Nanobody design against an Actinomycetota HTH marR-type domain-containing protein

The site on this target, an HTH marR-type domain-containing protein from Actinomycetota, mixes two kinds of chemistry. Its helices present aromatic and aliphatic side chains close to several arginines and glutamates. A binder has to cover the nonpolar surface without leaving the neighbouring charges stripped of water and unpaired.

Target sequence: MKPSAEQSRYIETVGRFWESVSGSRTAGRLLGWLMICEPVHQSAADLISTLDVSAGSVSTQMRVLERLDLVERVTFPGDRARYYQLQPDAWMRAMHNEQERLIAMRKVAEAGQAVLPNSRPERVLGLAETTSLLIDEWPALMERIAERAKQGRQ

Starting nanobody (VHH): EVQLVESGGGLVQAGGSLRLSCAASGFTVGDFEMTWYRQAPGKEREWVAAITSRGRLDYADSVKGRFTISRDNSKNTVYLQMNSLKPEDTAVYYCNVLDLGFFFRVNFYWGQGTQVTVSS

Structure prediction before any mutation:
Amino acid sequence: MKPSAEQSRYIETVGRFWESVSGSRTAGRLLGWLMICEPVHQSAADLISTLDVSAGSVSTQMRVLERLDLVERVTFPGDRARYYQLQPDAWMRAMHNEQERLIAMRKVAEAGQAVLPNSRPERVLGLAETTSLLIDEWPALMERIAERAKQGRQ
Amino acid sequence: EVQLVESGGGLVQAGGSLRLSCAASGFTVGDFEMTWYRQAPGKEREWVAAITSRGRLDYADSVKGRFTISRDNSKNTVYLQMNSLKPEDTAVYYCNVLDLGFFFRVNFYWGQGTQVTVSS
């Protein structure tokens, strides 16, 4: 099935956005379709046909989107095909998991201790403090955001 | 500096076996998801197999049951054992590490590839 003109514009909008943050326009186009598609679950063949993308691109980019916890694989009894769909609460889950990457930034902050300047050492120490607070507060922040999102949907 | 060096490719008859190696430097293979991809002539690169940091294995349907991914952390090396090879497995095989950064940043690091040719 072909996307409508409006759906195609949305897919390309998500594609451009995702290219700017992650480096992959194709992953963005796949993600954009999975956000609006009917039915919610799509096979690799569905994605290839609908978006005119290669099987290789689907294979590669779906792996990335799964690692970001935005997409999940699903299977059904009696059906050997592999399907993909947007994770339930994909965006909140993905944002919550970003804490893991903030911990990697902590290594940069820690390296600054070896090179503390005499003048305005807060240039270095401020990174360490900001990163530590962000990591510590991230789960509570994500919980508050998720709760507000539920209230808005109700 | 992240480097990945594939080896073990070559010419093999259909039904034969090859073992590919991917020697890594600049990071510890056990800490990341390591993946094999392949690119056949005239086609885009496609995912083949993955091993996660926790040791979970996953395979493309086209190779499941024939290929086995593994790693040796003491040698910082990932392997792809390829059995029951078919002409359609002919491709350049690439090792890859996926590095995720803050705010959905994605970095792929690739090796140079090793050619596998399966004759009928």

Both chains are numbered sequentially, not by an antibody scheme. All structures and effects here come from comparing computed models, not from measurement. Each variant is built on and compared with the template, the best design up to that point, and all mutations are in the nanobody.

Variant 1. With p.Glu33Asp and p.Phe103Gly, predicted affinity decreases sharply. In the template, Glu33 in CDR1 forms salt bridges with target Arg63 and Arg67, while Phe103 in CDR3 lies against target Val21 and Met95 and hydrogen-bonds to Glu98 through its backbone. One mutation shortens the acid and the other removes the ring, but the variant has no reliable placement to show which matters.

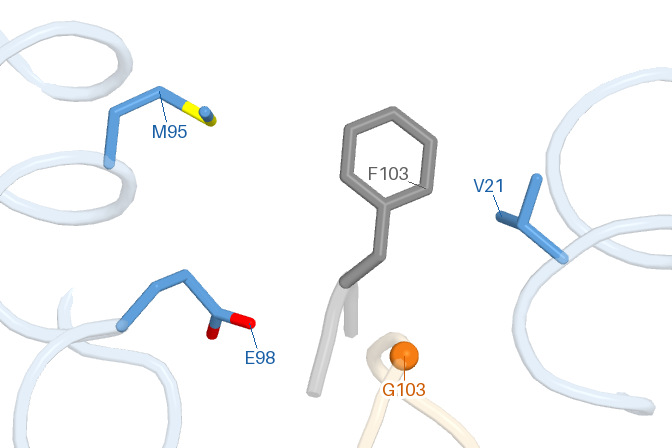
p.Phe103Gly laid onto the template's pose near target Val21, Met95 and Glu98, with the old side chain gray, the new one orange and target residues blue. In every panel, a dashed line is a polar contact in that particular model; the text counts only contacts that most of the models share.

Variant 2. Combining p.Tyr59Arg, p.Gly101Asp, p.Phe103Trp and p.Arg105Lys brings a large decrease in predicted affinity. Tyr59 in CDR2 only grazes target Arg82, and in CDR3, Gly101 skims target Glu98 and Arg101 and Arg105 skims Val21. Charge repulsion at 59 or 101 and crowding at 103 are possible causes, but the binding geometry is too uncertain to separate them.

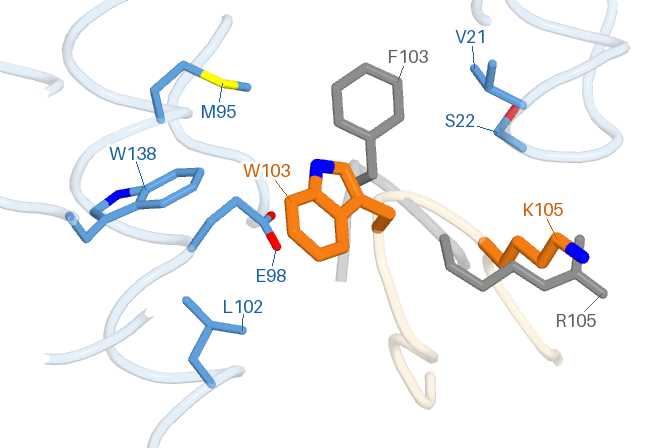
p.Phe103Trp and p.Arg105Lys with target Val21, Ser22, Met95, Glu98, Leu102 and Trp138.

Variant 3. After p.Tyr59Phe and p.Phe104Gly, predicted affinity decreases steeply. The template's Phe104, in CDR3, nestles among target Trp18, Leu68, Ala94, Met95 and Glu98. Glycine would leave that largely nonpolar pocket empty, a likelier cause than losing a peripheral hydroxyl at 59, although no dependable pose emerges.

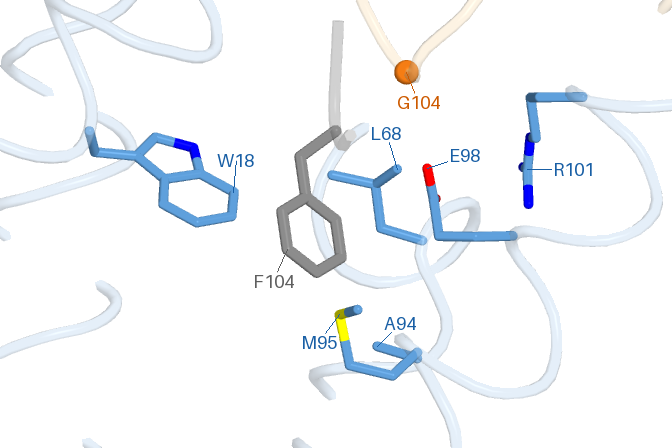
p.Phe104Gly laid onto the template's pose among target Trp18, Leu68, Ala94, Met95, Glu98 and Arg101.

Variant 4. The pair p.Phe104Trp and p.Phe108Leu increases predicted affinity. Trp104 keeps the backbone hydrogen bond to target Glu98, gives up Leu68 and reaches Val21 and Trp91. Leu108, also in CDR3, retains target Val64 but not Thr60. Elsewhere, binder Leu98 gains contact with Val64 and binder Phe103 leaves Met95. The indole may fill the pocket more fully, but either mutation could supply the gain. This variant becomes the template.

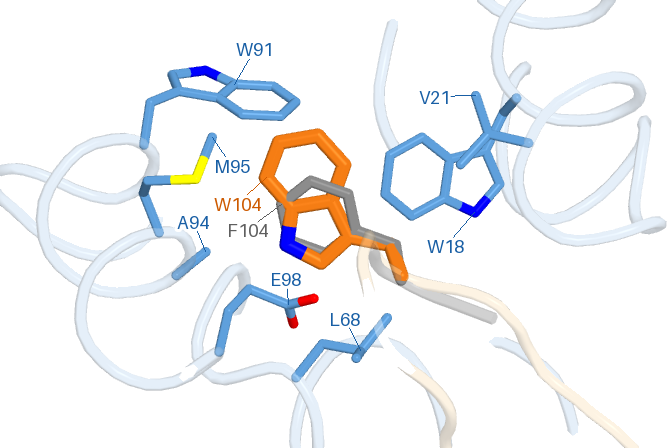
p.Phe104Trp with target Trp18, Val21, Leu68, Trp91, Ala94, Met95 and Glu98.

Variant 5. With p.Phe103Gly and p.Trp104Phe, predicted affinity decreases greatly. The template's Phe103 now holds the target only by its backbone bond to Glu98, and phenylalanine already fits position 104 in the starting design. The old contacts therefore do not explain why this variant fails to settle on the target.

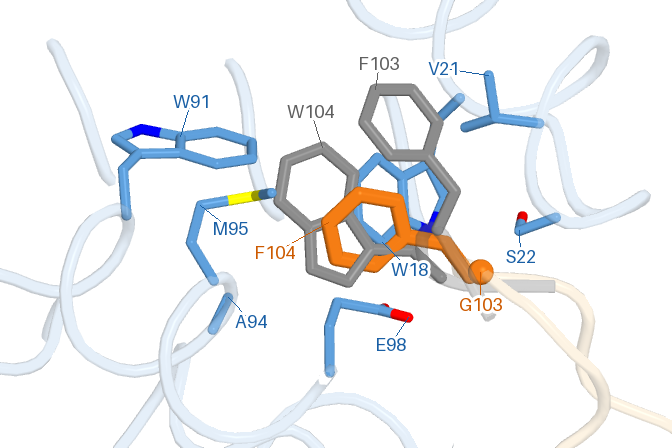
p.Trp104Phe and p.Phe103Gly with target Trp18, Val21, Ser22, Trp91, Ala94, Met95 and Glu98.

Variant 6. A large decrease in predicted affinity follows p.Phe102Tyr and p.Arg105Asn. Phe102 in CDR3 rests against target Glu98, Leu102 and Trp138, whereas Arg105 just brushes Val21 and Ser22. A hydroxyl may be costly to bury beside the leucine and tryptophan, but the variant cannot be placed reliably and Asn105 may contribute.

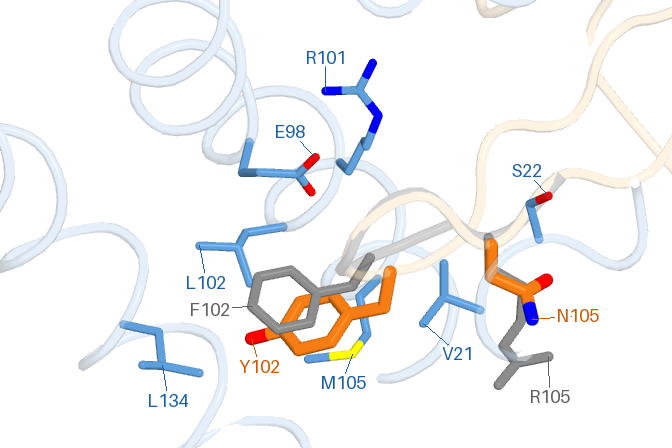
p.Phe102Tyr and p.Arg105Asn with target Val21, Ser22, Glu98, Arg101, Leu102, Met105 and Leu134.

Variant 7. For p.Phe102Arg with p.Leu108Tyr, predicted affinity decreases heavily. Arginine would bring a charge to the nonpolar patch at target Leu102 and Trp138, and tyrosine returns bulk to the position beside Val64. Either could disrupt the fit, and no clear binding mode remains to inspect.

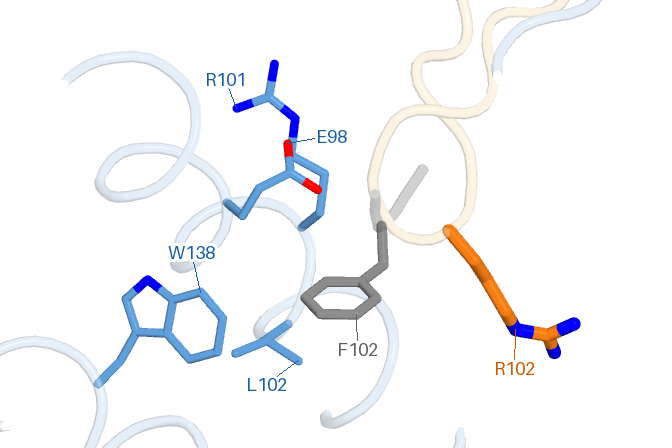
p.Phe102Arg laid onto the template's pose near target Glu98, Arg101, Leu102 and Trp138.

Variant 8. Introducing p.Phe102Asp and p.Phe103Ile decreases predicted affinity by a wide margin. The pose is again unresolved. Aspartate would lose the ring's contacts and put an acid near target Glu98, while branched Ile103 might strain the backbone that bonds to that glutamate. With variants 6 and 7, this suggests a need for a nonpolar ring at 102, though none changes that position alone.

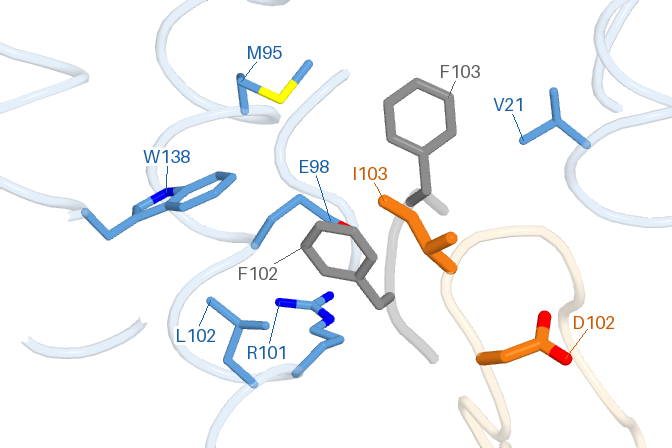
p.Phe103Ile and p.Phe102Asp laid onto the template's pose near target Val21, Met95, Glu98, Arg101, Leu102 and Trp138.

Variant 9. With p.Trp104Phe and p.Leu108Gln, predicted affinity is about unchanged. Phe104 trades target Val21 and Trp91 for Leu68, binder Phe103 regains Met95, and Gln108 makes only glancing contact with Val64. This variant differs from the starting design only at 108 yet matches the improved template, so replacing Phe108 appears useful in itself. The template is kept.

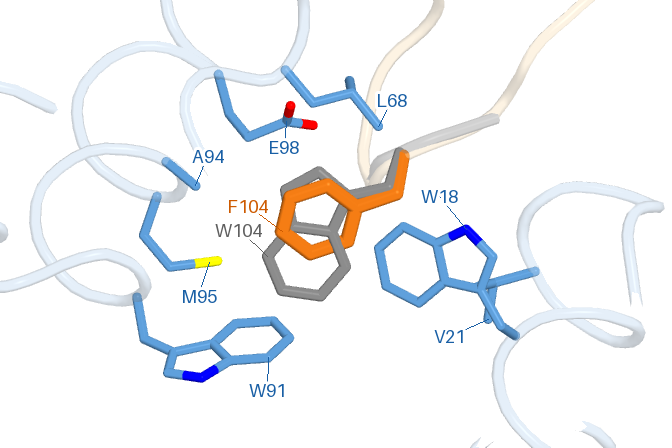
p.Trp104Phe with target Trp18, Val21, Leu68, Trp91, Ala94, Met95 and Glu98.

Variant 10. Together, p.Phe103Gly and p.Leu108Gln increase predicted affinity. Gly103 preserves the backbone hydrogen bond to target Glu98, which needs no side chain, and Gln108 lightly touches Gln61 and Val64. Neither adds a firm contact, so the contacts do not account for the gain. Gly103 also appears in variants 1 and 5, so its effect evidently depends on the surrounding sequence. Both mutations enter the template.

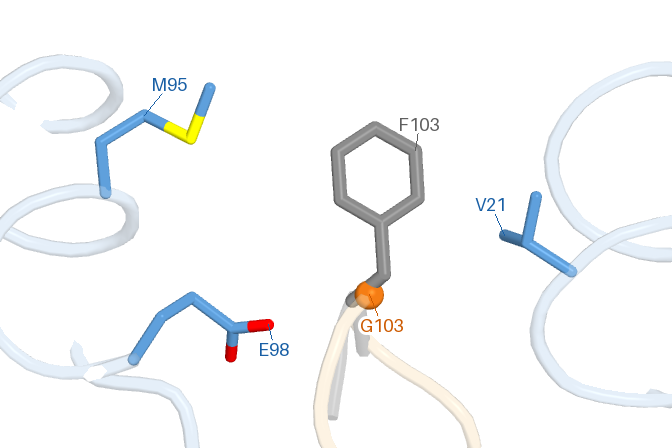
p.Phe103Gly with target Val21, Met95 and Glu98.

Variant 11. With p.Glu33Gln, p.Gly101Ser, p.Phe102Leu and p.Gly103Gln, predicted affinity decreases drastically. Neutral Gln33 cannot form the salt bridges to target Arg63 and Arg67, leucine offers less surface to Leu102 and Trp138, and replacing the glycines restricts CDR3. The variant has no trustworthy pose, and these possible costs cannot be separated.

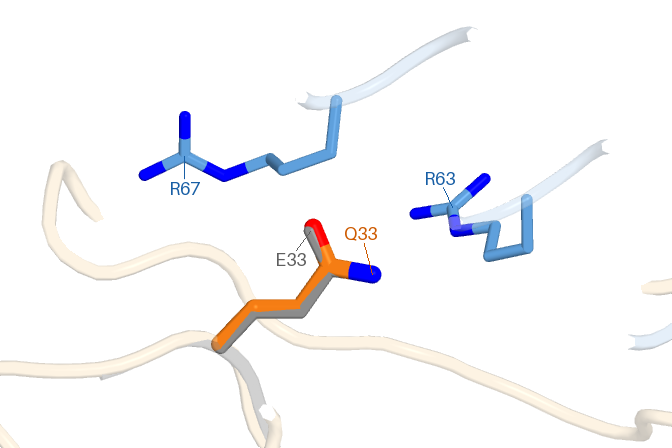
p.Glu33Gln laid onto the template's pose beside target Arg63 and Arg67.

Variant 12. The mutations p.Leu98Arg and p.Trp104Val produce a major decrease in predicted affinity. The template's Leu98, in CDR3, leans on target Val64 and Arg67, so arginine there would face a like charge. Valine is probably too small for the pocket between target Trp18, Trp91 and Met95. Both explanations are inferences, since the variant's placement is uncertain.

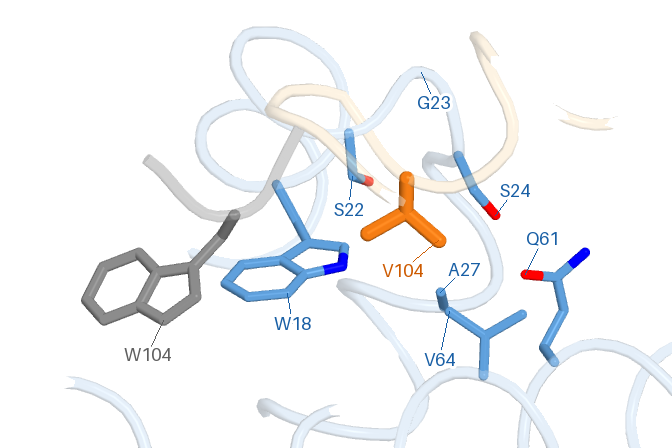
p.Trp104Val laid onto the template's pose, with target Trp18, Ser22, Gly23, Ser24, Ala27, Gln61 and Val64.

Variant 13. Pairing p.Ser53Ile with p.Trp104Phe leaves predicted affinity essentially level. Ser53 in CDR2 has no stable target contact, and isoleucine only just reaches Arg67. Phe104 loses target Trp91 but keeps the rest of the pocket and the Glu98 bond. Either aromatic residue seems workable here, and unlike in variant 5, Phe104 coexists with Gly103. The template stays.

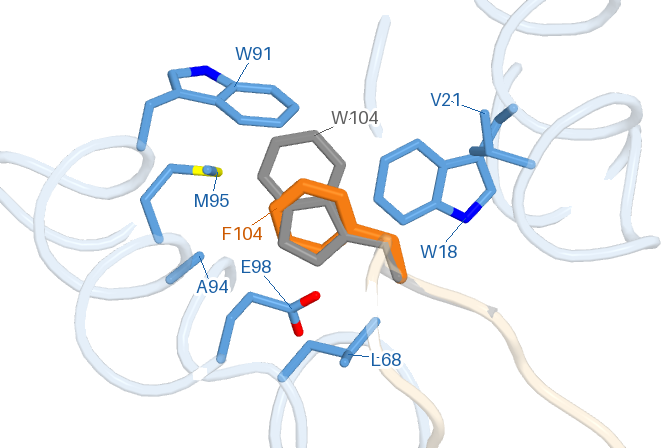
p.Trp104Phe with target Trp18, Val21, Leu68, Trp91, Ala94, Met95 and Glu98.

Variant 14. Under p.Asp31Arg, p.Glu33Lys, p.Leu100Phe and p.Gly103Leu, predicted affinity decreases sharply. In the template's CDR1, Asp31 pairs with target Lys107 and Glu33 with Arg63 and Arg67, so reversing both charges would turn attraction into repulsion. Phe100 adds bulk in CDR3, where leucine fits against target Arg67, Leu68 and Arg101. No credible pose is available to apportion the loss.

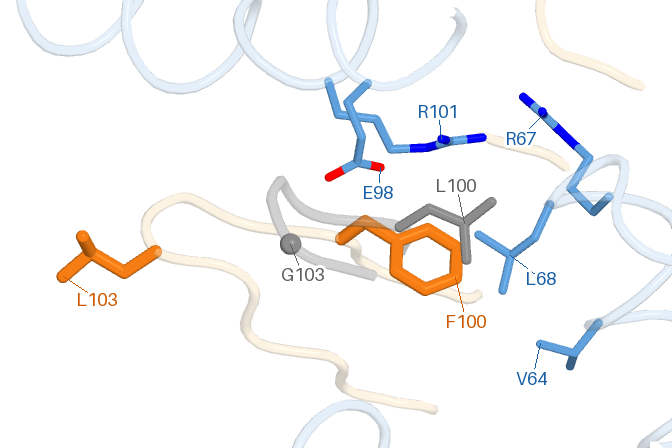
p.Leu100Phe and p.Gly103Leu laid onto the template's pose near target Val64, Arg67, Leu68, Glu98 and Arg101.

Variant 15. With p.Glu33Asp, p.Thr52Ile, p.Ser53Pro and p.Arg56Lys, predicted affinity increases. The shorter Asp33 lets go of target Arg63 but keeps its salt bridge and close contact with Arg67. In CDR2, Ile52 now presses against Arg67, where threonine had no stable contact, and Pro53 brushes it. Position 56 still makes no lasting contact, and binder Phe102 gains target Arg101. An arginine has a nonpolar stem and a charged tip, so surrounding it with an aliphatic group and an acid plausibly helps, though no single mutation can be credited. All four pass into the template.

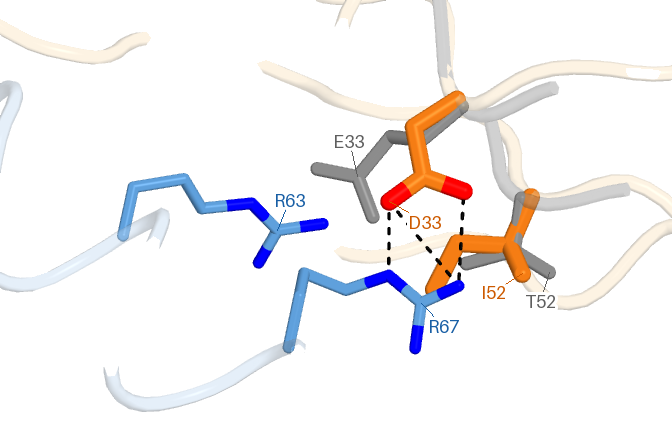
p.Glu33Asp and p.Thr52Ile with target Arg63 and Arg67.

Variant 16. Adding p.Gly103Leu and p.Arg105Ser decreases predicted affinity. Leu103 keeps the backbone bond to target Glu98 without gaining a side-chain contact, and Ser105 still skims Val21 but no longer Ser22. These small differences do not clearly explain the decrease.

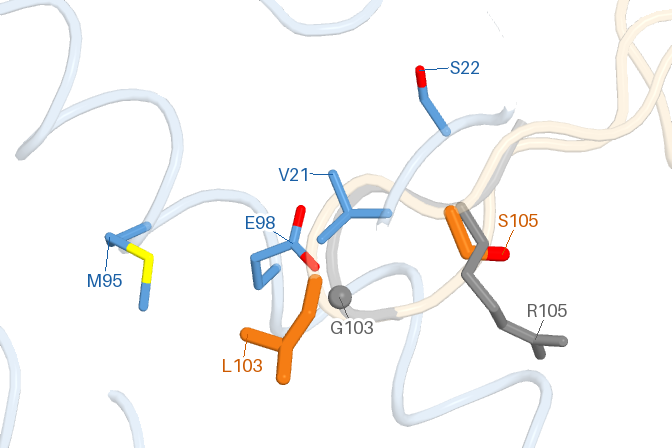
p.Gly103Leu and p.Arg105Ser with target Val21, Ser22, Met95 and Glu98.

Variant 17. With p.Leu98Ile and p.Leu100Phe, predicted affinity decreases steeply. Ile98 loses target Arg67 and only grazes Val64, while Phe100 keeps Arg67 and Leu68 but loses Arg101. The rest of CDR3 shifts too. Binder Phe102 leaves target Glu98 and Trp138 and meets Met105, Gly103 moves its backbone bond from Glu98 to Arg101, and binder Arg105 settles against Ser22. The leucines' shape seems to keep the loop in register, which hydrophobicity alone does not ensure.

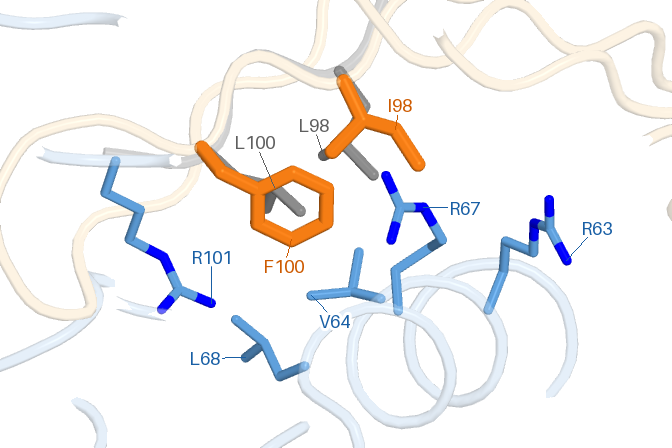
p.Leu100Phe and p.Leu98Ile with target Arg63, Val64, Arg67, Leu68 and Arg101.

Variant 18. Predicted affinity for p.Leu100Val with p.Gly101Phe decreases greatly. Valine may be too short to span target Arg67, Leu68 and Arg101, and a ring at 101 may crowd the spot where glycine passes Glu98 and Arg101. With no well-defined pose, neither explanation is established.

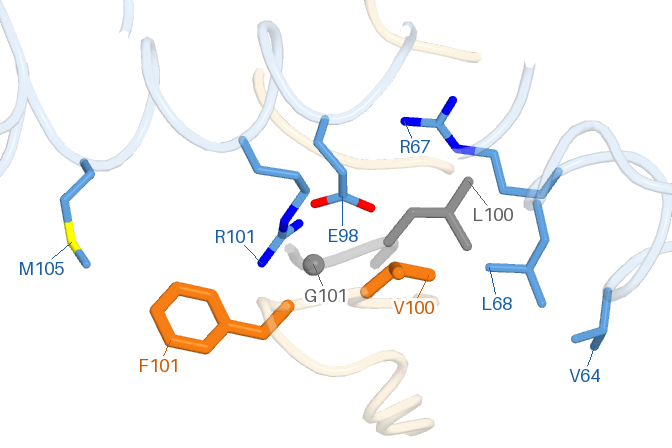
p.Leu100Val and p.Gly101Phe with target Val64, Arg67, Leu68, Glu98, Arg101 and Met105.

The best design overall is variant 15, which carries p.Glu33Asp, p.Thr52Ile, p.Ser53Pro, p.Arg56Lys, p.Phe103Gly, p.Phe104Trp and p.Phe108Gln. Its predicted affinity is far higher than that of the starting design, although its interface is modelled with only moderate confidence.

Final sequence: EVQLVESGGGLVQAGGSLRLSCAASGFTVGDFDMTWYRQAPGKEREWVAAIIPRGKLDYADSVKGRFTISRDNSKNTVYLQMNSLKPEDTAVYYCNVLDLGFGWRVNQYWGQGTQVTVSS

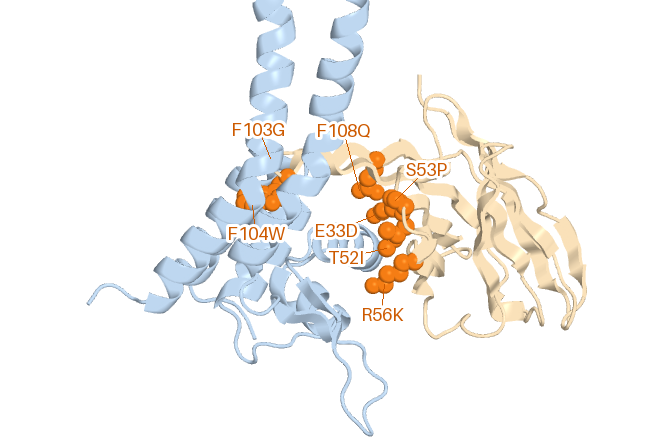
The whole final complex, with the target pale blue, the nanobody pale orange and side chains that differ from the start as orange spheres.

For this target, the predictions favor a CDR3 with nonpolar side chains of particular shapes. These are Trp or Phe at 104 in the pocket around target Trp18 and Met95, Phe at 102 against target Leu102 and Trp138, and Leu at 98 and 100 along the helix bearing Val64, Arg67 and Leu68. The backbone at 103 and 104 bonds to target Glu98, and glycine can suffice at 103. Position 108 does better with Leu or Gln than with the original Phe.

Around this core, the models favor acids facing the target's basic residues: binder Asp31 with Lys107, Asp33 with Arg67, Asp58 with Arg63 and Arg73, and Asp61 with Arg82. Binder Ile52 adds nonpolar cover for Arg67, and framework Tyr37, Trp47 and Trp110 lie against target Thr60 or Arg63.

The changes to avoid, with the caveat that each is seen only alongside other mutations, are positive charge at 31, 33 or 98, loss of the acid at 33, small residues at 104, and replacement of Leu98, Leu100, Gly101 or Phe102, even by close relatives.